Client: The target is pyrroloquinoline quinone biosynthesis protein PqqD, from Pseudomonadota.

Target sequence: MIGPDARPMLAKGVRLREDRVRGGHNLLAPEHVLRVNASSAAILALCDGARGIDEIAEILASTYQGERERIAQDVRALLADLMARRLVET

Starting nanobody: QVQLVESGGGLVQAGDSLRLSCAASGLVSRISQMGWFRQAPGREREFVASIEVNSGTTYGTDSVKGRFAISRDNAKNTMYLQMNSLKPEDTAVYYCAAQRLFNLNDDYDYWGQGTQVTVSS

In silico complex, binder last:
Amino acid sequence: MIGPDARPMLAKGVRLREDRVRGGHNLLAPEHVLRVNASSAAILALCDGARGIDEIAEILASTYQGERERIAQDVRALLADLMARRLVET
Amino acid sequence: QVQLVESGGGLVQAGDSLRLSCAASGLVSRISQMGWFRQAPGREREFVASIEVNSGTTYGTDSVKGRFAISRDNAKNTMYLQMNSLKPEDTAVYYCAAQRLFNLNDDYDYWGQGTQVTVSS
Repeated sequence: MIGPDARPMLAKGVRLREDRVRGGHNLLAPEHVLRVNASSAAILALCDGARGIDEIAEILASTYQGERERIAQDVRALLADLMARRLVET
Repeated sequence: QVQLVESGGGLVQAGDSLRLSCAASGLVSRISQMGWFRQAPGREREFVASIEVNSGTTYGTDSVKGRFAISRDNAKNTMYLQMNSLKPEDTAVYYCAAQRLFNLNDDYDYWGQGTQVTVSS
């Protein structure tokens, strides 16, 4: 479970690149590639090691329909999966 | 739950146009992107075009080379695929699909039953 003080960031060597043909983004790592959609890429663009989950959710609530708490839950779920894959760290 | 229902398929001649519709119902506020896929017999399902619900940004595969145009009517929660200059190789079952917000990968979570498009020479 990601703690309340966590400040997530992309792991070393991981880059986010837009796919202009199909849409979405490629999360590029030394040993694999993972595709993410535009809304998930917006989460990852805010993962700079300086923002907590509540701040990320607050920013996204201005762009996407939904309650901040719901967005925060979605953010935590996405980031937990990516941490398990070693693509995001806190 | 989101339900997707396609319509507008049929039998046409090469060079003709056809417009497909996809009506979305249910929890449509949770959709981030809608798209069209097609599958010809003996082939894998392939991406055709998609549209981001929030921005209206569209994407399309090279094989439809500006012949197909995707659009969406937000008030009706309906996506369209305008198919112009149809060729026999466009013959396939066309599927409407949708992605939920904040999905980890580019998998589409919701799918329609498909509508047949047949283009005769």

Consultant: Every structure and outcome here is a computed prediction, with nothing measured at the bench.

Client: Numbering each chain sequentially, round one makes Asn54→His in the binder's CDR2 and Phe102→Met in CDR3. What happens?

Consultant: Asn54 grazes target Thr63, while Phe102 nestles among target Ser39, Ile43, Leu60, Ile71 and Asp74, its backbone hydrogen-bonding to Ser39 and Ser40. Predicted binding is greatly reduced. No reliable pose emerges; methionine may fill that partly hydrophobic pocket poorly, but either mutation could be responsible.

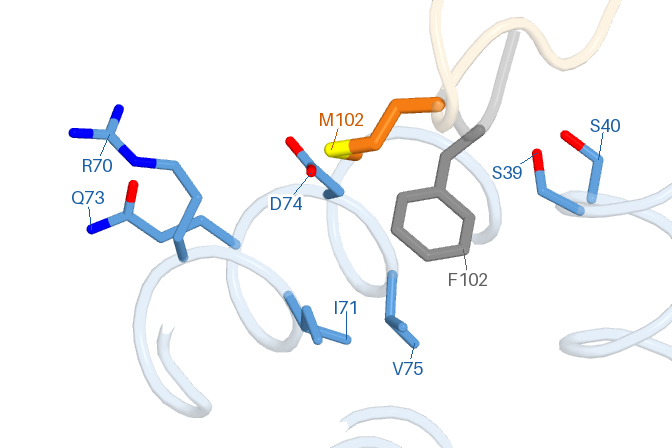
Phe102→Met overlaid on the earlier pose, with the old side chain gray, the new one orange, and target residues including Ser39, Ile71 and Asp74 blue. The close-ups each come from a single predicted structure, whose polar contacts are dashed; the text counts only contacts that most of the models share.

Client: What about Phe102→Ser with Asp106→Tyr, both in CDR3?

Consultant: Phe102 fills that pocket, and Asp106 forms salt bridges with target Arg22 and Arg35. The calculation strongly disfavors the pair. The pose is uncertain, plausibly because a hydrophobic anchor and a complementary charge vanish together.

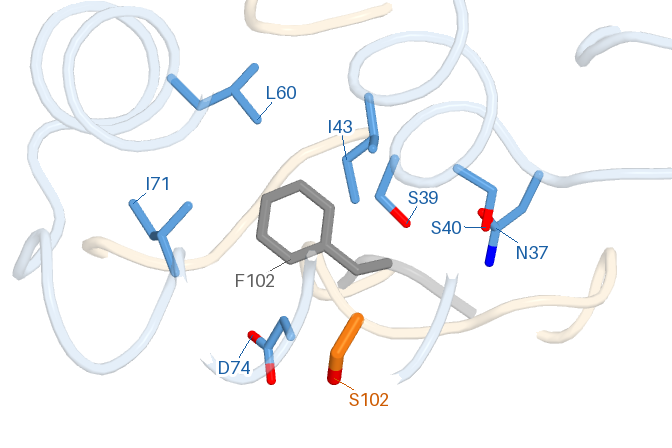
Phe102→Ser near target Ile43, Leu60 and Ile71.

Client: And Phe102→Ser with Tyr59→Pro in CDR2?

Consultant: Away from Phe102's pocket, Tyr59 lies along target residues Arg20 to Gly23. These mutations are predicted to diminish binding sharply. There is no dependable pose, but losing two aromatic contacts is a likely cause.

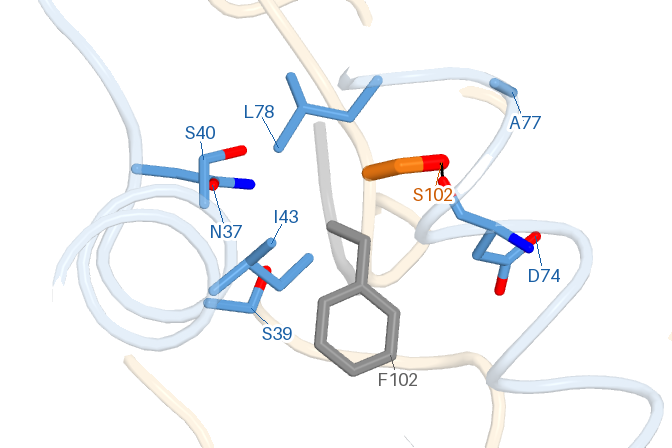
Phe102→Ser near target Ser40, Ile43 and Leu78.

Client: How does Leu101→Phe fare alone?

Consultant: This CDR3 leucine rests against target Tyr64. Predicted binding is reduced. The binder cannot be placed with confidence; perhaps a rigid ring fits less well than branched leucine.

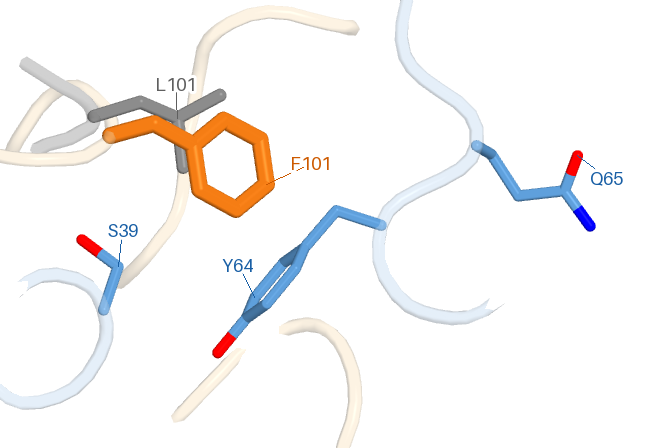
Leu101→Phe beside target Ser39, Tyr64 and Gln65.

Client: Round five combines Phe102→Tyr and Leu104→Trp in CDR3.

Consultant: Phe102 occupies its pocket, and Leu104 touches target Leu34, Leu78, Asp81 and Leu82. The combination is heavily disfavored by the calculation. Without a trustworthy pose, I can only suspect that larger, more polar groups suit these greasy sites poorly.

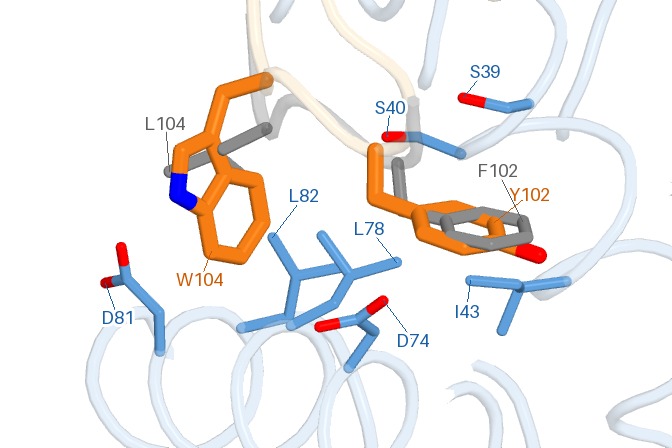
Phe102→Tyr and Leu104→Trp near target Ile43, Leu78 and Leu82.

Client: What about Ser29→Arg in CDR1 with Asn54→Pro?

Consultant: Ser29 and Asn54 only brush target Gln65 and Thr63, respectively. Predicted binding is improved, and this replaces the start as the parent sequence. Arg29 hydrogen-bonds to target Gln65's backbone, Pro54 meets target Tyr64, and binder Tyr59 gains a hydrogen bond to target Glu18. Arginine's reach or proline's nonpolar ring could explain the gain.

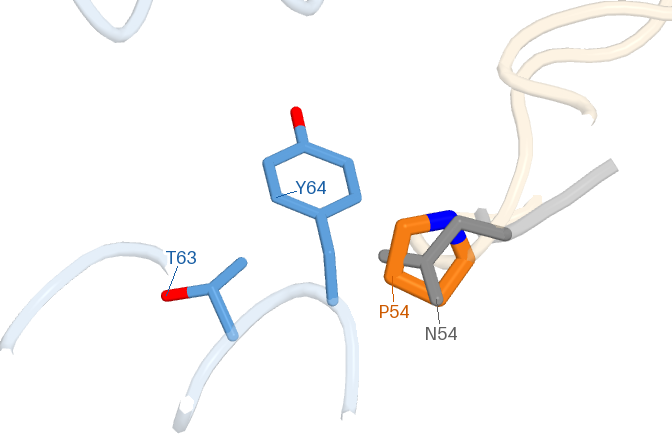
Asn54→Pro beside target Thr63 and Tyr64.

Client: Next come Tyr59→Ser and Leu101→Arg.

Consultant: Tyr59 touches target Glu18 and Arg20 to Gly23; Leu101 touches target Tyr64. The calculation strongly disfavors this round. Arg101 reaches the target's Gln65 backbone and Asp74, but binder Arg30 loses its own salt bridge to Asp74, and Ser59 holds no lasting contact. The binder seemingly trades one bridge for another while shedding packing.

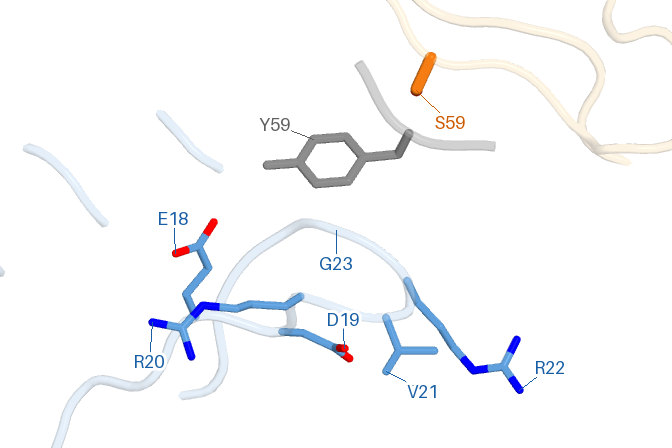
Tyr59→Ser near target Glu18 through Gly23.

Client: What does Ser32→Asp do in CDR1?

Consultant: Ser32 skims target Asn37 and Ser39. The mutation is predicted to boost binding and joins the parent sequence. Asp32 rests on target Asn37 and hydrogen-bonds to the Ala38 and Ser39 backbones and the Ser39 side chain. A target helix begins there, so the carboxylate probably caps its exposed backbone NH groups.

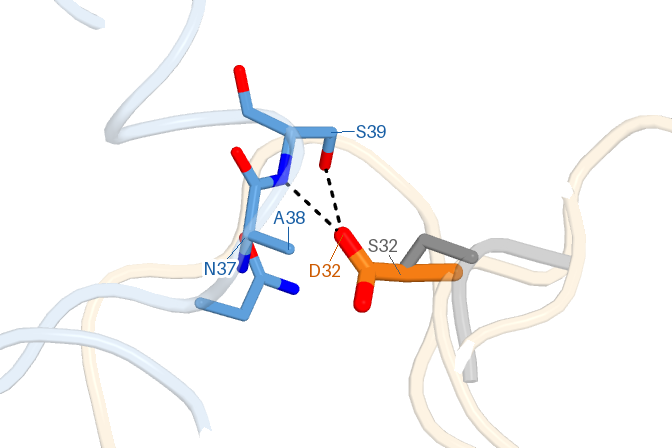
Ser32→Asp beside target Asn37, Ala38 and Ser39.

Client: And Arg100→Lys with Leu101→Tyr, in CDR3?

Consultant: Arg100's backbone hydrogen-bonds to target Asn37, and Leu101 leans on target Tyr64. Predicted binding is reduced. Both contacts survive, but binder Asp32 loses its bond to target Ala38, so the pair may disturb the helix cap.

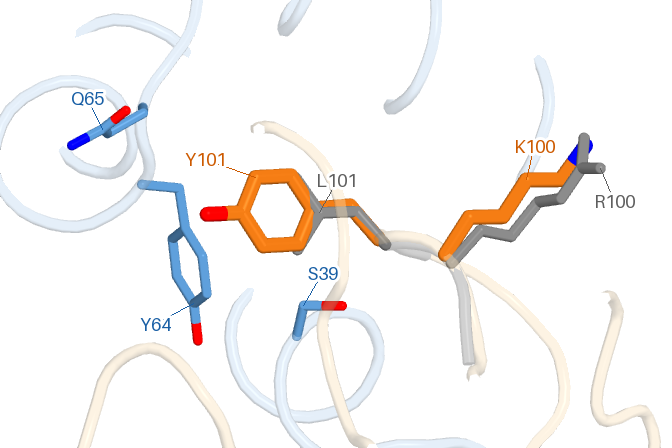
Leu101→Tyr and Arg100→Lys with target Ser39, Tyr64 and Gln65.

Client: Round ten is Leu101→Trp alone.

Consultant: Again, leucine's partner is target Tyr64. Tryptophan is predicted to diminish binding greatly. It still touches Tyr64, so the contacts offer no explanation, though a poor shape match would also fit the earlier substitutions here.

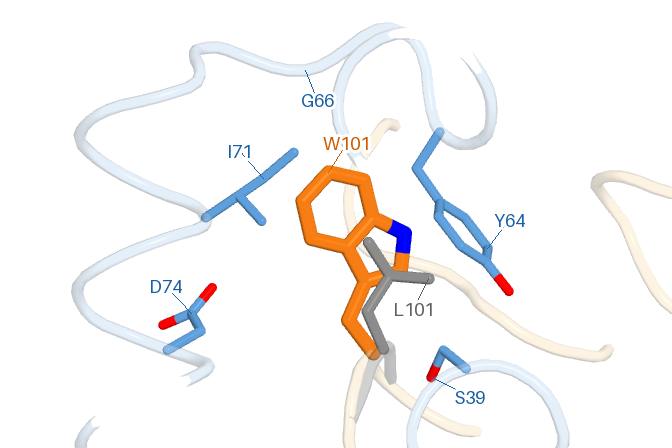
Leu101→Trp near target Tyr64, Ile71 and Asp74.

Client: How about Gln33→Ala in CDR1 with Arg100→Tyr?

Consultant: Gln33 has no stable partner, and Arg100 holds target Asn37 through its backbone. The pair is disfavored by the calculation. Tyr100 keeps that bond, but binder Asp32 and Asn103 each lose a contact with Asn37, suggesting a loosened network.

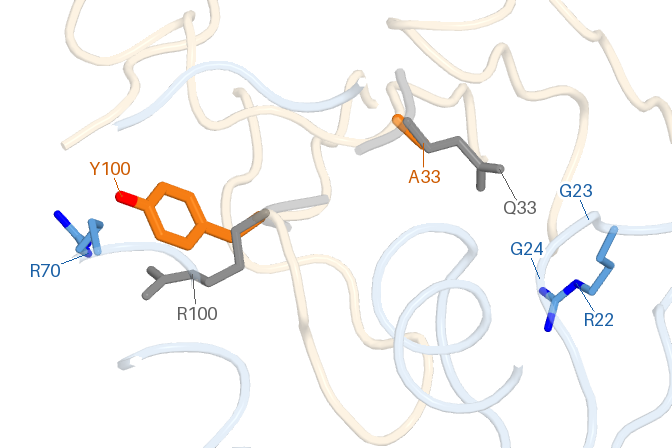
Arg100→Tyr and Gln33→Ala with target Arg22, Gly23 and Arg70.

Client: What about Arg100→Lys with Asn105→Gly, also in CDR3?

Consultant: Their backbones hydrogen-bond to target Asn37 and Arg35, respectively. The calculation favors this pair, giving a new parent sequence. Both bonds persist, while binder Asp32 gains contact with target Ala38, and binder Leu104 with target Leu34. Glycine's flexibility may let the loop settle, although lysine could contribute.

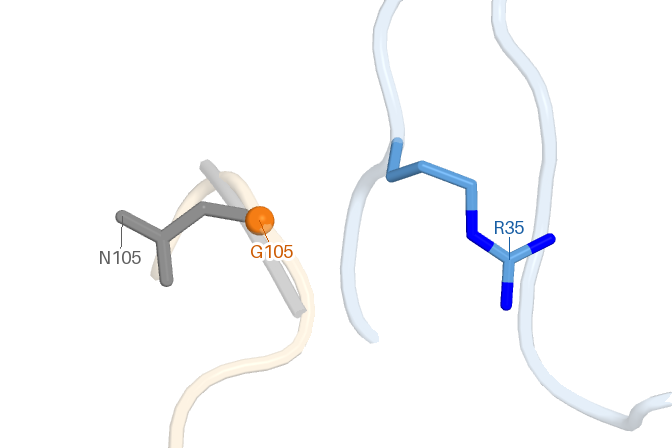
Asn105→Gly beside target Arg35.

Client: Next are Asp32→Pro and Leu104→Tyr.

Consultant: Asp32 caps the target helix, and Leu104 sits among target Leu34, Val36, Leu78 and Leu82. Predicted binding is sharply reduced. Tyr104 keeps those neighbors and hydrogen-bonds to target Asp81, but Pro32 merely touches target Ser39. Losing the cap, crowding the hydrophobic patch, or both may be responsible.

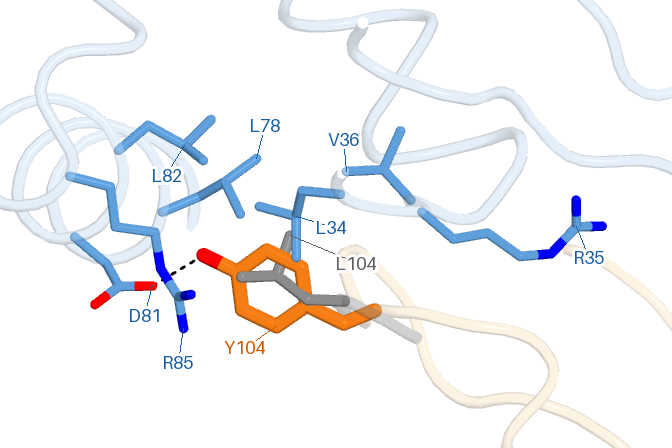
Leu104→Tyr among target Leu34, Val36, Leu78, Asp81 and Leu82.

Client: And Arg29→Ser with Asn103→Lys in CDR3?

Consultant: Arg29 by now only grazes target Tyr64 and Gln65, while Asn103's backbone bonds to target Asn37 and Ser40. Predicted binding is essentially unchanged, so the parent sequence stays. Ser29 remains peripheral, and Lys103 keeps the bonds, presumably because they need only its backbone.

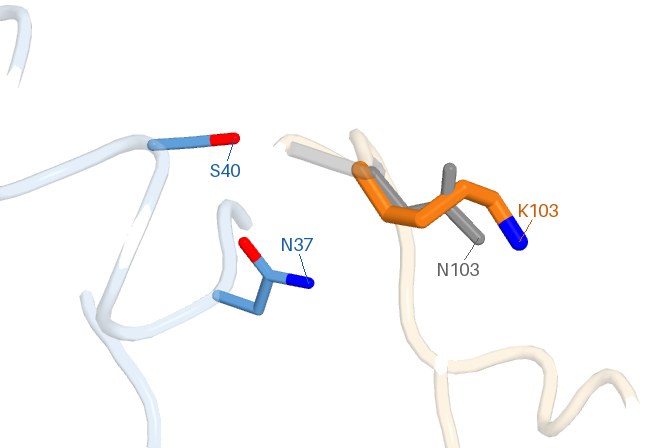
Asn103→Lys beside target Asn37 and Ser40.

Client: Round fifteen pairs Arg30→Thr in CDR1 with Gly105→Glu.

Consultant: Arg30 bridges to target Asp74 and lies against target Arg70 despite their like charges; Gly105 bonds backbone to backbone with target Arg35. This is strongly disfavored by the calculation. Thr30 loses steady contact, and Glu105 only skims target Leu34 and Arg35. The missing salt bridge and hydrogen bond may both matter.

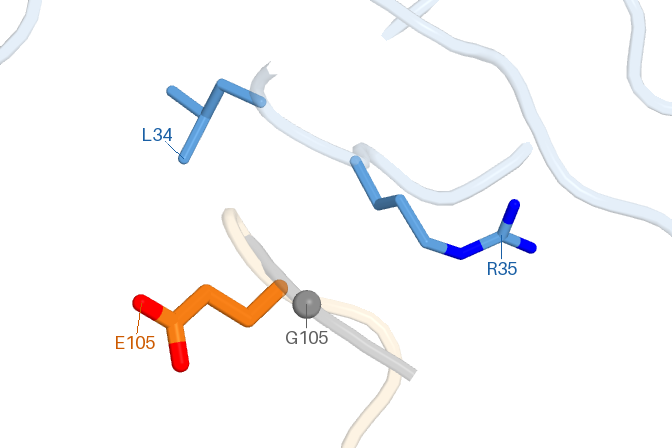
Gly105→Glu beside target Leu34 and Arg35.

Client: What happens with Tyr59→Ser and Leu101→Thr?

Consultant: Tyr59 now contacts target Glu18 and Gly23, and Leu101 still meets target Tyr64. The pair is predicted to diminish binding steeply. Thr101 touches target Ser39 and Tyr64, but Ser59 scarcely reaches the target, and binder Arg30 again loses its salt bridge. The replacements may simply be too small.

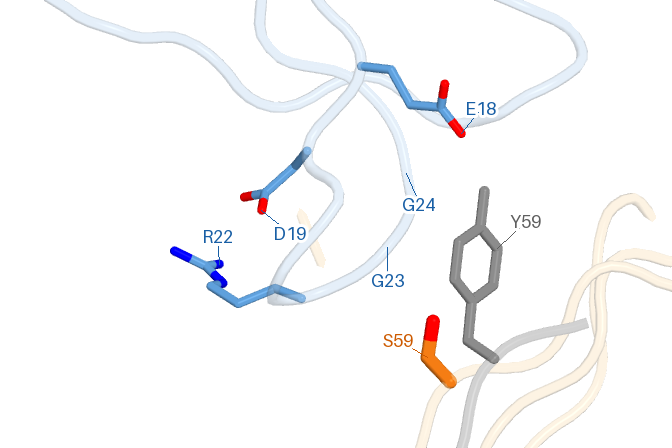
Tyr59→Ser near target Glu18, Arg22 and Gly23.

Client: And Tyr59→Phe with Asn103→Lys?

Consultant: Tyr59 hydrogen-bonds to target Glu18 and touches Gly23; Asn103's backbone holds target Asn37 and Ser40. Predicted binding is improved, and both enter the parent sequence. Phe59 gives up the hydrogen bond but covers target Val21, Arg22 and Gly23, while Lys103 retains its bonds. Binder Glu52 now bonds to target His25, and binder Asp106 regains target Arg22. Ring packing may matter more than the hydroxyl, though neither mutation is isolated.

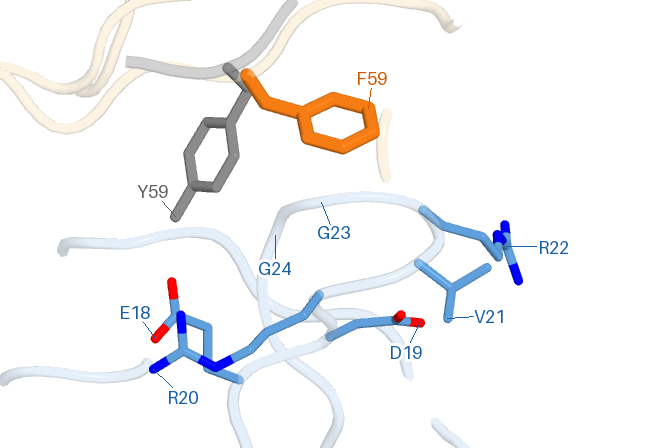
Tyr59→Phe near target Glu18, Val21, Arg22 and Gly23.

Client: How about Asp32→Glu with Asp106→Pro?

Consultant: Asp32 caps the target helix, and Asp106 pairs with target Arg22 and Arg35. The calculation strongly disfavors these mutations. Glu32 preserves the cap, whereas Pro106 loses both salt bridges, making it the likelier cause.

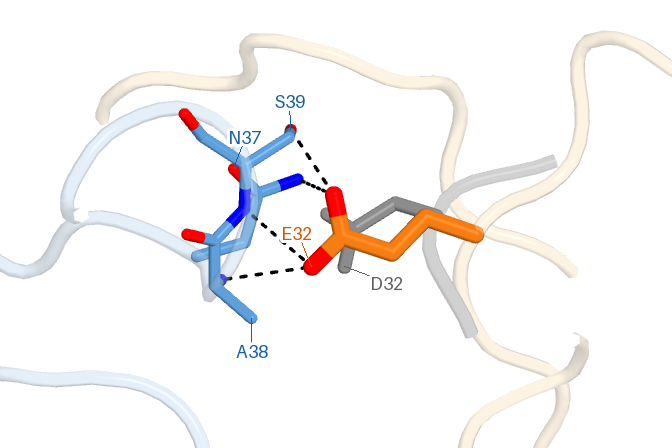
Asp32→Glu beside target Asn37, Ala38 and Ser39.

Client: Which design comes out best overall?

Consultant: The one carrying Ser29→Arg, Ser32→Asp, Asn54→Pro, Tyr59→Phe, Arg100→Lys, Asn103→Lys and Asn105→Gly. Its predicted binding is greatly improved over the start, and its interface is modelled confidently.

Final sequence: QVQLVESGGGLVQAGDSLRLSCAASGLVRRIDQMGWFRQAPGREREFVASIEVPSGTTFGTDSVKGRFAISRDNAKNTMYLQMNSLKPEDTAVYYCAAQKLFKLGDDYDYWGQGTQVTVSS

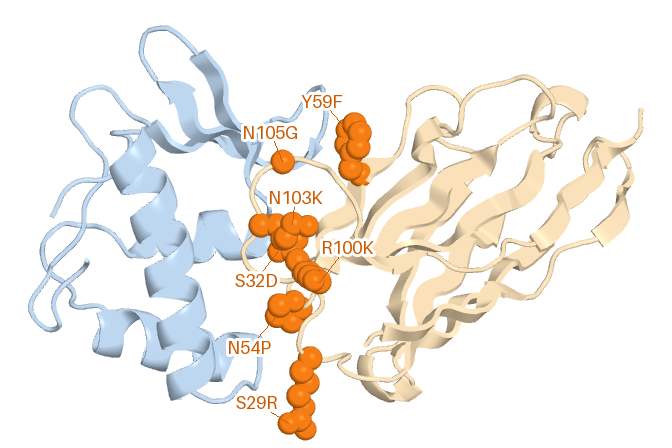
The final complex, with the target pale blue, the binder pale orange, and side chains differing from the start as orange spheres.

Client: So what does this target want from a binder?

Consultant: The predictions favor a hydrophobic CDR3 core: Leu101 against target Tyr64, Phe102 against target Ile43 and Ile71, and Leu104 in the target's leucine-rich patch. Backbone bonds from binder positions 100, 103 and 105 hold target Asn37 and Arg35, with lysine accepted at the first two and glycine at the third.

Around that core, they favor binder Asp32 capping the target helix, Phe59 along target Val21 to Gly23, Arg30 facing target Asp74, and Asp106 facing target Arg22 and Arg35. They disfavor aromatic rings at binder position 101. On the less certain evidence of paired mutations, they also disfavor replacing Phe102, enlarging Leu104, removing the ring at 59, or sacrificing the cap and salt bridges.